Design review of a minibinder against a Flavobacteriaceae DUF4369 domain-containing protein

The starting design is a 65-residue minibinder that lays its second and third helices against a DUF4369 domain-containing protein from Flavobacteriaceae. All structures and binding outcomes here are computational predictions, and none has been measured.

Target sequence: MLLFFNQVTSQDKEAEIFFKDGTSLHGFGMIYKNNKIKFKLFLDDEPDIWTHLMVKGIVFYDYNHGGMYEYVVLKPGGSPQLLEVLSEGEVTLYANVLSINYYEHVDLDINVNDHGFNTFPVSIKKKKYTTVDLYVKRESEKYPTVLNGRFRNTSQKYFSDCKEVLEKLQTGEFRKTNANELVDYYNDFCF

Starting design: MTEEELRELEQYLKERVDSFNSREAYYYQMVLRSAVRQFARGGGKLPKELEEKLREVFRAIRARR

Binder V36, L46, L54 and F58 gather around target F189, while binder R33, R55, R59, R62 and R65 form salt bridges with acidic target residues. Each candidate carries substitutions in the parent, meaning the best binder so far.

R62->K changes a helix 3 arginine that rests against target D184 and pairs with both it and D188. The variant shows greatly reduced predicted binding. The binder sits differently, and K62 holds no stable contact. Since lysine keeps the charge, the broad guanidinium group is probably what lets arginine span both carboxylates.

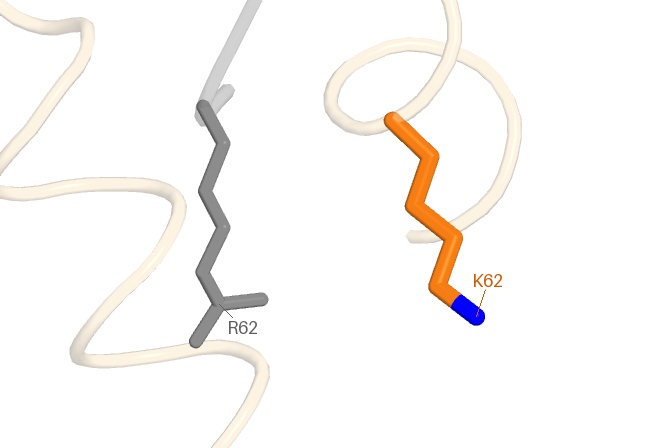
R62->K, with the old binder laid onto the new pose, the old side chain gray and the new one orange; target residues, blue in close-ups, are too distant to be drawn. The close-ups each come from a single predicted structure, whose polar contacts are dashed; the text counts only contacts that most of the models share.

R65->Y replaces the binder's terminal arginine, which pairs with target E88. Predicted recognition of the target is far poorer than in the parent. No reliable pose emerges, plausibly because a neutral ring cannot replace the salt bridge.

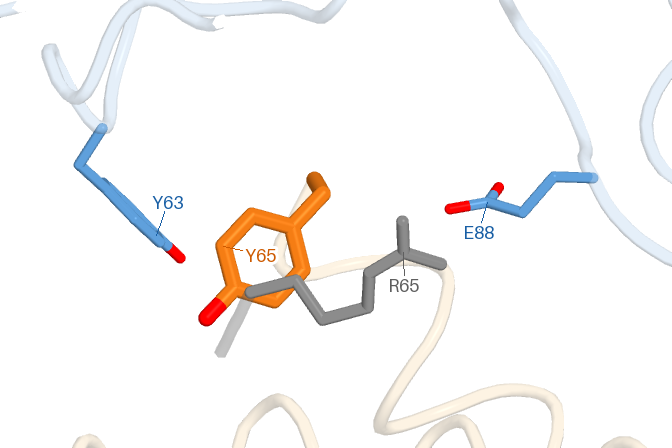
R65->Y laid onto the parent's pose, with target Y63 and E88.

Y26->F/R55->K/F58->L alters both contacting helices. Binder Y26 grazes target M68 and E88, R55 pairs with target E173 and lies against Y185 and F189, and F58 contacts target D188 and F189. When these substitutions are introduced, the modelled complex is much weaker. Its arrangement is uncertain, and the loss cannot be assigned to any one change.

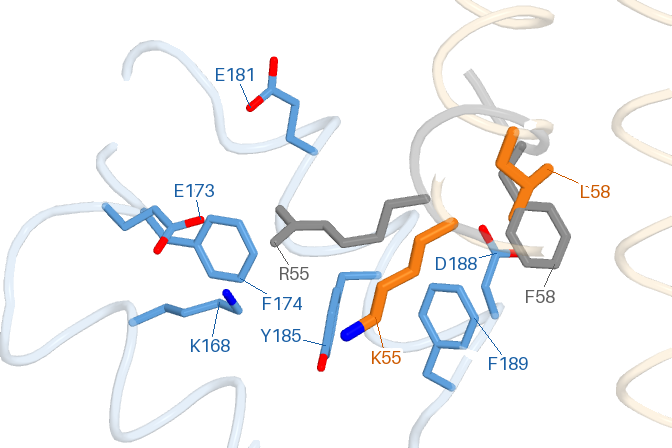
R55->K/F58->L with target K168, E173, F174, E181, Y185, D188 and F189.

In R41->A/E51->D/L54->Y, the original R41 brushes target F191, E51 hydrogen-bonds to target Y185, and both E51 and L54 rest on target F189. The variant shows sharply reduced computed binding and cannot be placed with confidence. Aspartate may be too short or tyrosine too bulky, but their effects are not separated.

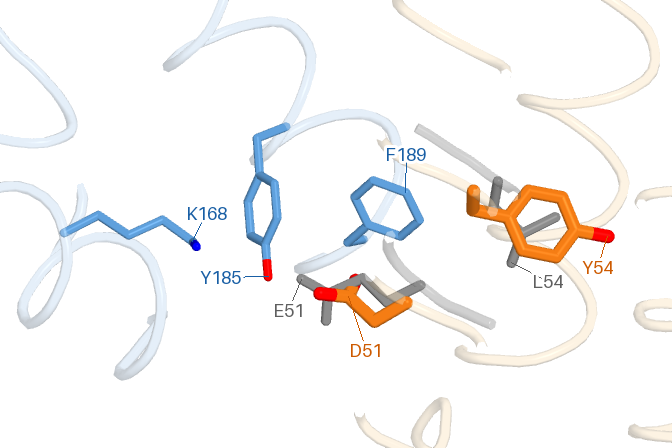
E51->D/L54->Y with target K168, Y185 and F189.

Y26->R/M30->S/R62->E changes the lightly engaged Y26, a methionine with no lasting contact, and the arginine that spans target D184 and D188. Predicted recognition falls far below the parent's, with no dependable pose. Repulsion between binder E62 and those aspartates is a reasonable suspect, though the other substitutions may contribute.

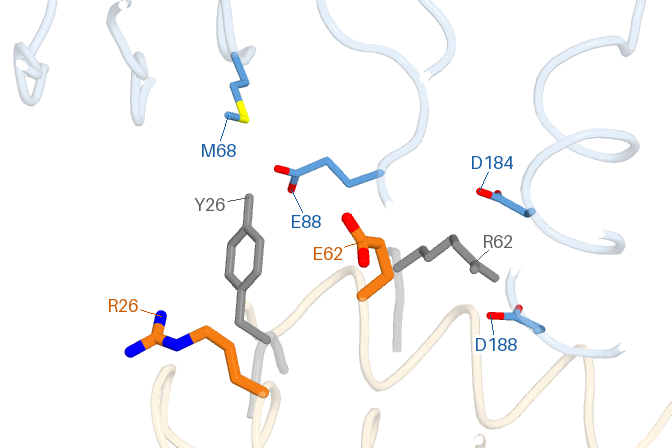
Y26->R/R62->E with target M68, E88, D184 and D188.

R55->L removes a helix 3 arginine that pairs with target E173 and lies on Y185 and F189, but also sits near the like charge of target K168. The predicted complex is much weaker. Leucine keeps only the contact with target F189, and binder E51 loses its own contact with that ring. The salt bridge and wider packing apparently outweigh any relief from repulsion.

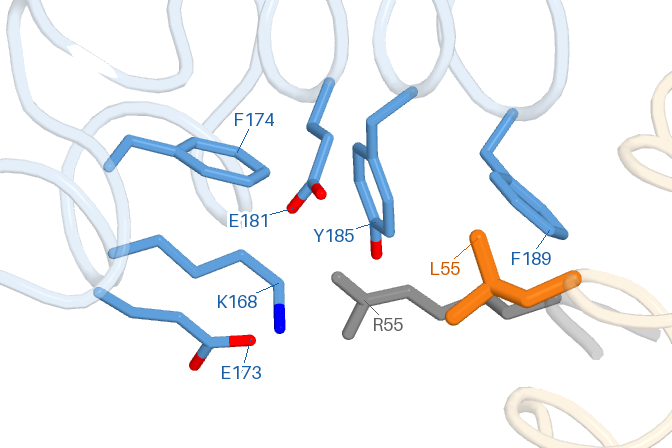
R55->L with target K168, E173, F174, E181, Y185 and F189.

Y26->W enlarges the helix 2 ring that skims target M68 and E88. The variant shows improved predicted binding and becomes the parent. W26 settles against target V59, Y61, M68 and E88, while binder R23 gains a salt bridge to target E14 and binder Q29 a hydrogen bond to target E88. The indole probably covers a largely hydrophobic patch that tyrosine hardly reaches, helping to seat this end of the helix.

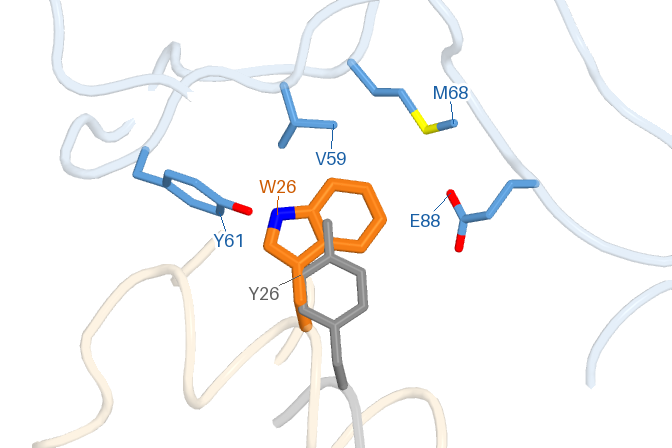
Y26->W with target V59, Y61, M68 and E88.

E51->K reverses the charge of the helix 3 residue that hydrogen-bonds to target Y185 and leans on that ring and F189. Modelled recognition is far poorer than in the parent. The binder adopts another pose, with K51 against target F191. Lysine cannot accept a hydrogen bond from the tyrosine and may also be repelled by target K168.

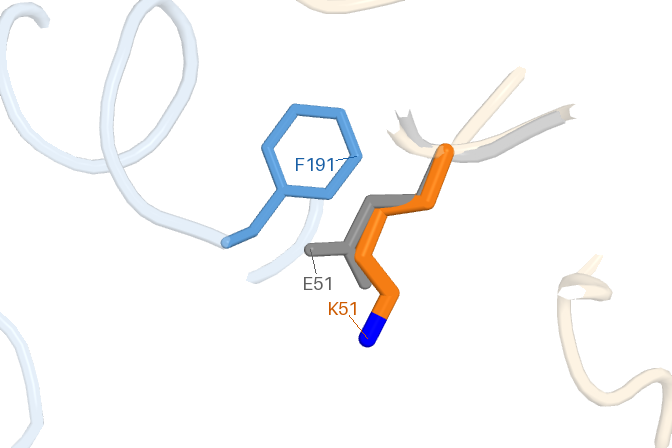
E51->K with target F191, the old binder laid onto the new pose.

W26->R exchanges the indole lying across target V59, Y61, M68 and E88 for a flexible cation. The computed complex is much weaker, and no trustworthy pose is found. Even with target E88 nearby, this patch seems to need a broad nonpolar surface more than a complementary charge.

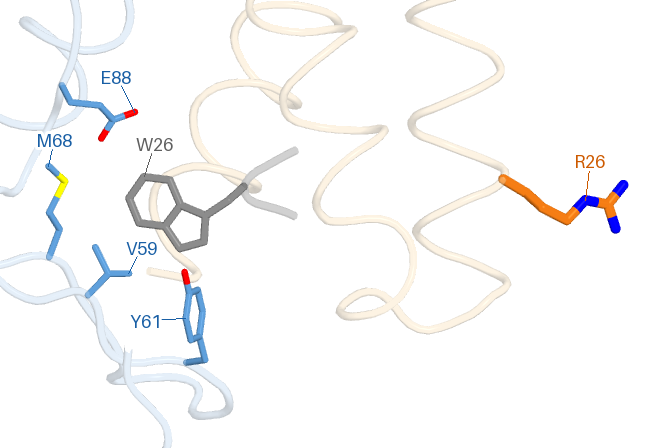
W26->R laid onto the parent's pose, with target V59, Y61, M68 and E88.

F58->A removes the helix 3 ring that presses on target D188 and F189. The variant shows reduced predicted binding. A58 only grazes target D188, and binder E51 loses contact with target F189, although binder R33 gains packing against target E88. The small side chain likely leaves a gap in the interface.

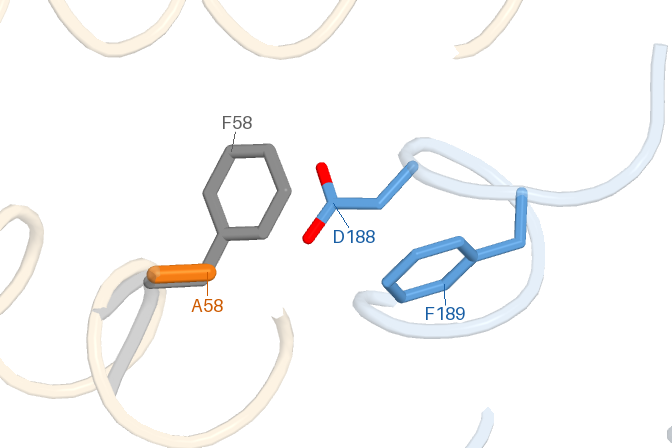
F58->A with target D188 and F189.

S22->R lengthens a small helix 2 residue that sits against target Y61. Recognition is predicted to be far poorer than in the parent. There is no reliable pose to inspect, but arginine may simply be too large for the space serine occupies.

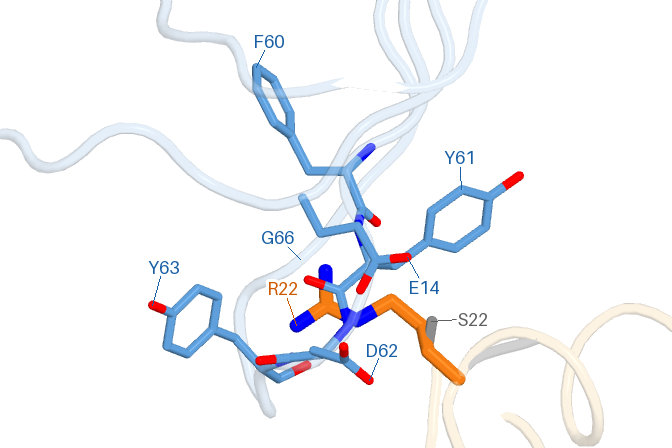
S22->R laid onto the parent's pose, with target E14, F60, Y61, D62, Y63 and G66.

F58->K puts a positive charge where the ring meets target D188 and F189. With this substitution, the modelled complex is much weaker. K58 forms salt bridges with target D184 and D188, but binder R62 loses its packing on the first and its bridge to the second. Binder W26 also leaves target E88, and binder E52 approaches the like charge of target E173. Despite added contacts from binder A40 and R55, the trade looks poor, probably because lysine gives up aromatic packing and competes with R62.

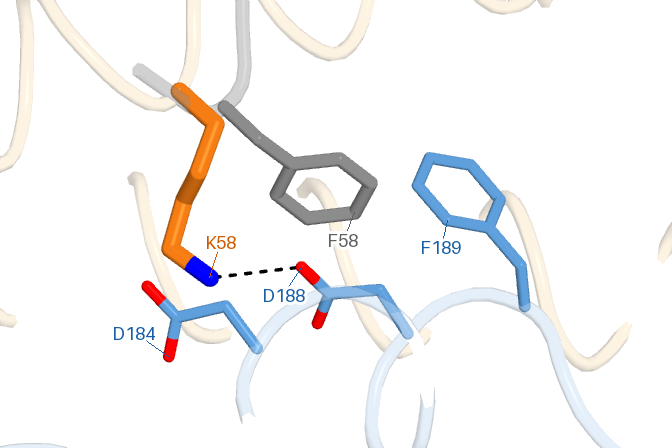
F58->K with target D184, D188 and F189.

A40->R extends a helix 2 alanine that has no stable contact with the target. The variant shows improved computed binding and becomes the parent, retaining W26. R40 pairs with target E164 and hydrogen-bonds to the backbone of target F189, while binder E51 gains a salt bridge to target K168. Arginine's length appears to bring unused polar partners within reach.

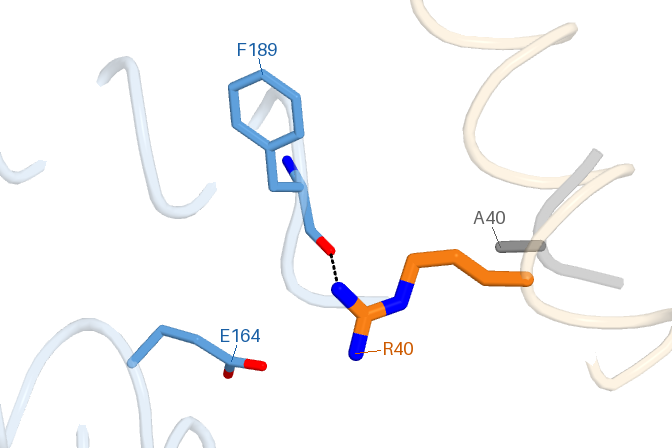
A40->R with target E164 and F189.

Q38->E adds a negative charge at a helix 2 position that does not engage the target. Predicted recognition is about equal to the parent's, and the substitution is not kept. E38 also finds no partner, which likely explains the indifference.

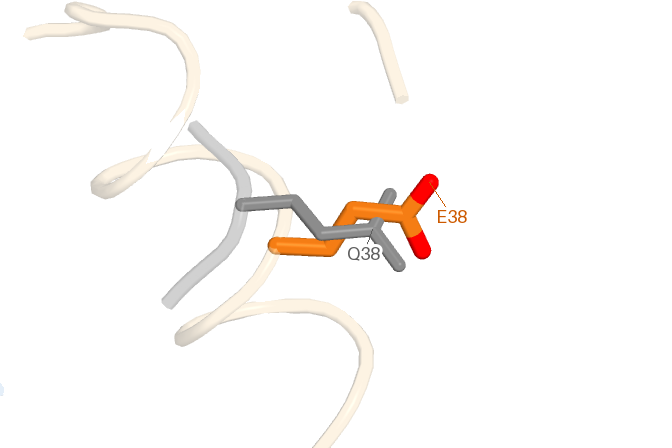
Q38->E, with no target residue close enough to be drawn.

L50->F enlarges a helix 3 residue with no lasting target contact. The modelled complex is essentially no different in strength, so the parent stays. F50 remains off the interface, and a new contact between binder R64 and target Y63 brings no evident benefit.

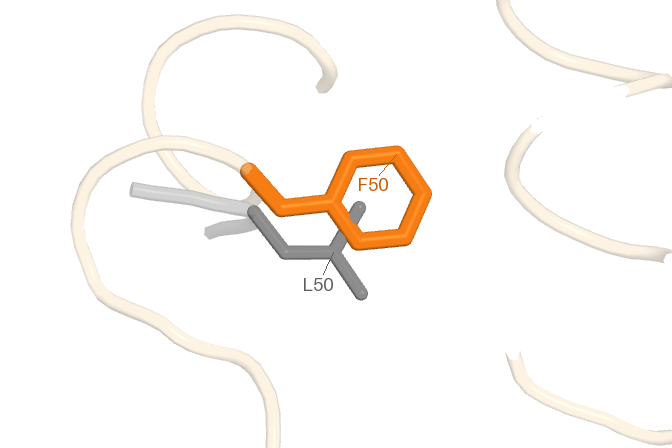
L50->F, with no target residue near enough to show.

K53->E reverses a helix 3 charge that has no regular partner on the target. The variant shows roughly unchanged predicted binding and is not adopted. E53 is likewise unengaged, presumably too far from the target's acids for repulsion to matter.

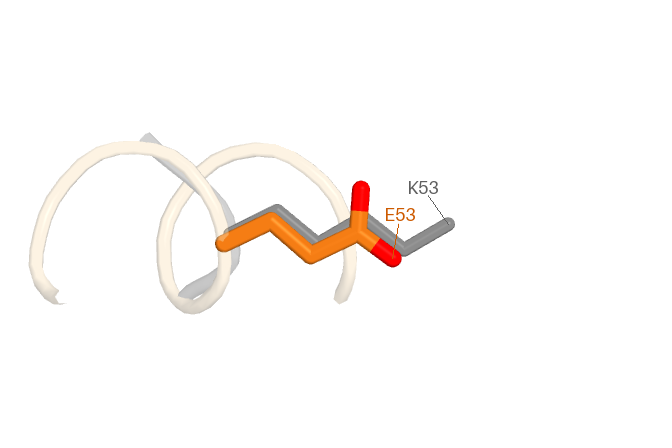
K53->E, with no target residue within drawing range.

L46->I/L50->F/K53->E combines the two preceding substitutions with a change to the loop leucine that touches target F189. Predicted recognition is improved over the parent, and all three are kept. I46 still touches target F189, while F50 and E53 make no stable target contact. Because those two are neutral singly, a better fit of the beta-branched isoleucine is plausible. It is never tested alone, however, and the contacts do not explain the gain.

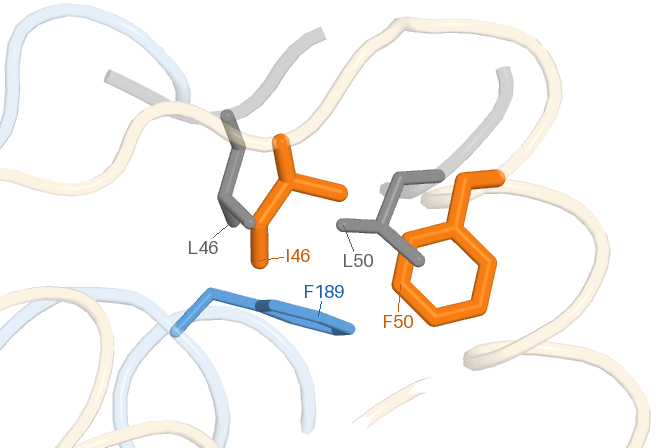
L46->I/L50->F with target F189.

The best design overall is Y26->W/A40->R/L46->I/L50->F/K53->E. It has a confidently modelled interface and is predicted to bind far better than the starting design.

Final design: MTEEELRELEQYLKERVDSFNSREAWYYQMVLRSAVRQFRRGGGKIPKEFEEELREVFRAIRARR

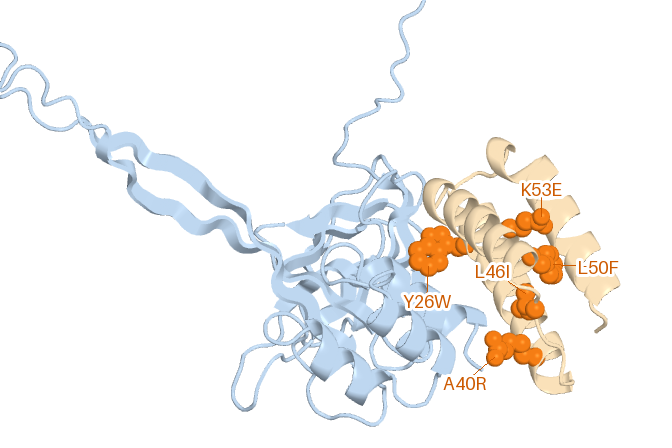
The whole final complex, with the target pale blue, the binder pale orange and side chains that differ from the start as orange spheres.

The predictions favor a binder that covers two hydrophobic areas. Target F189 is enclosed by aliphatic side chains at binder positions 36, 46 and 54 and by phenylalanine at 58, where neither alanine nor lysine serves. Target V59, Y61 and M68 suit tryptophan at binder position 26, with a small residue probably needed at 22.

Around these areas, the models favor arginines facing the target's acids. Binder R62 pairs with target D184 and D188, binder R55 with target E173 and E181, and binder R65 with target E88, supported by binder R23, R33 and R59. Binder R40 keeps its hydrogen bond to the target backbone in the final design, though its bridge to target E164 does not persist. Binder position 51 suits glutamate, which engages target Y185 and K168.

The predictions argue against replacing the arginines at binder positions 55, 62 and 65, even with lysine at 62, and against placing positive charge at 22, 26, 51 or 58 merely because the target surface is acidic. Binder positions 38, 50 and 53 lie off the interface and tolerate the substitutions tried.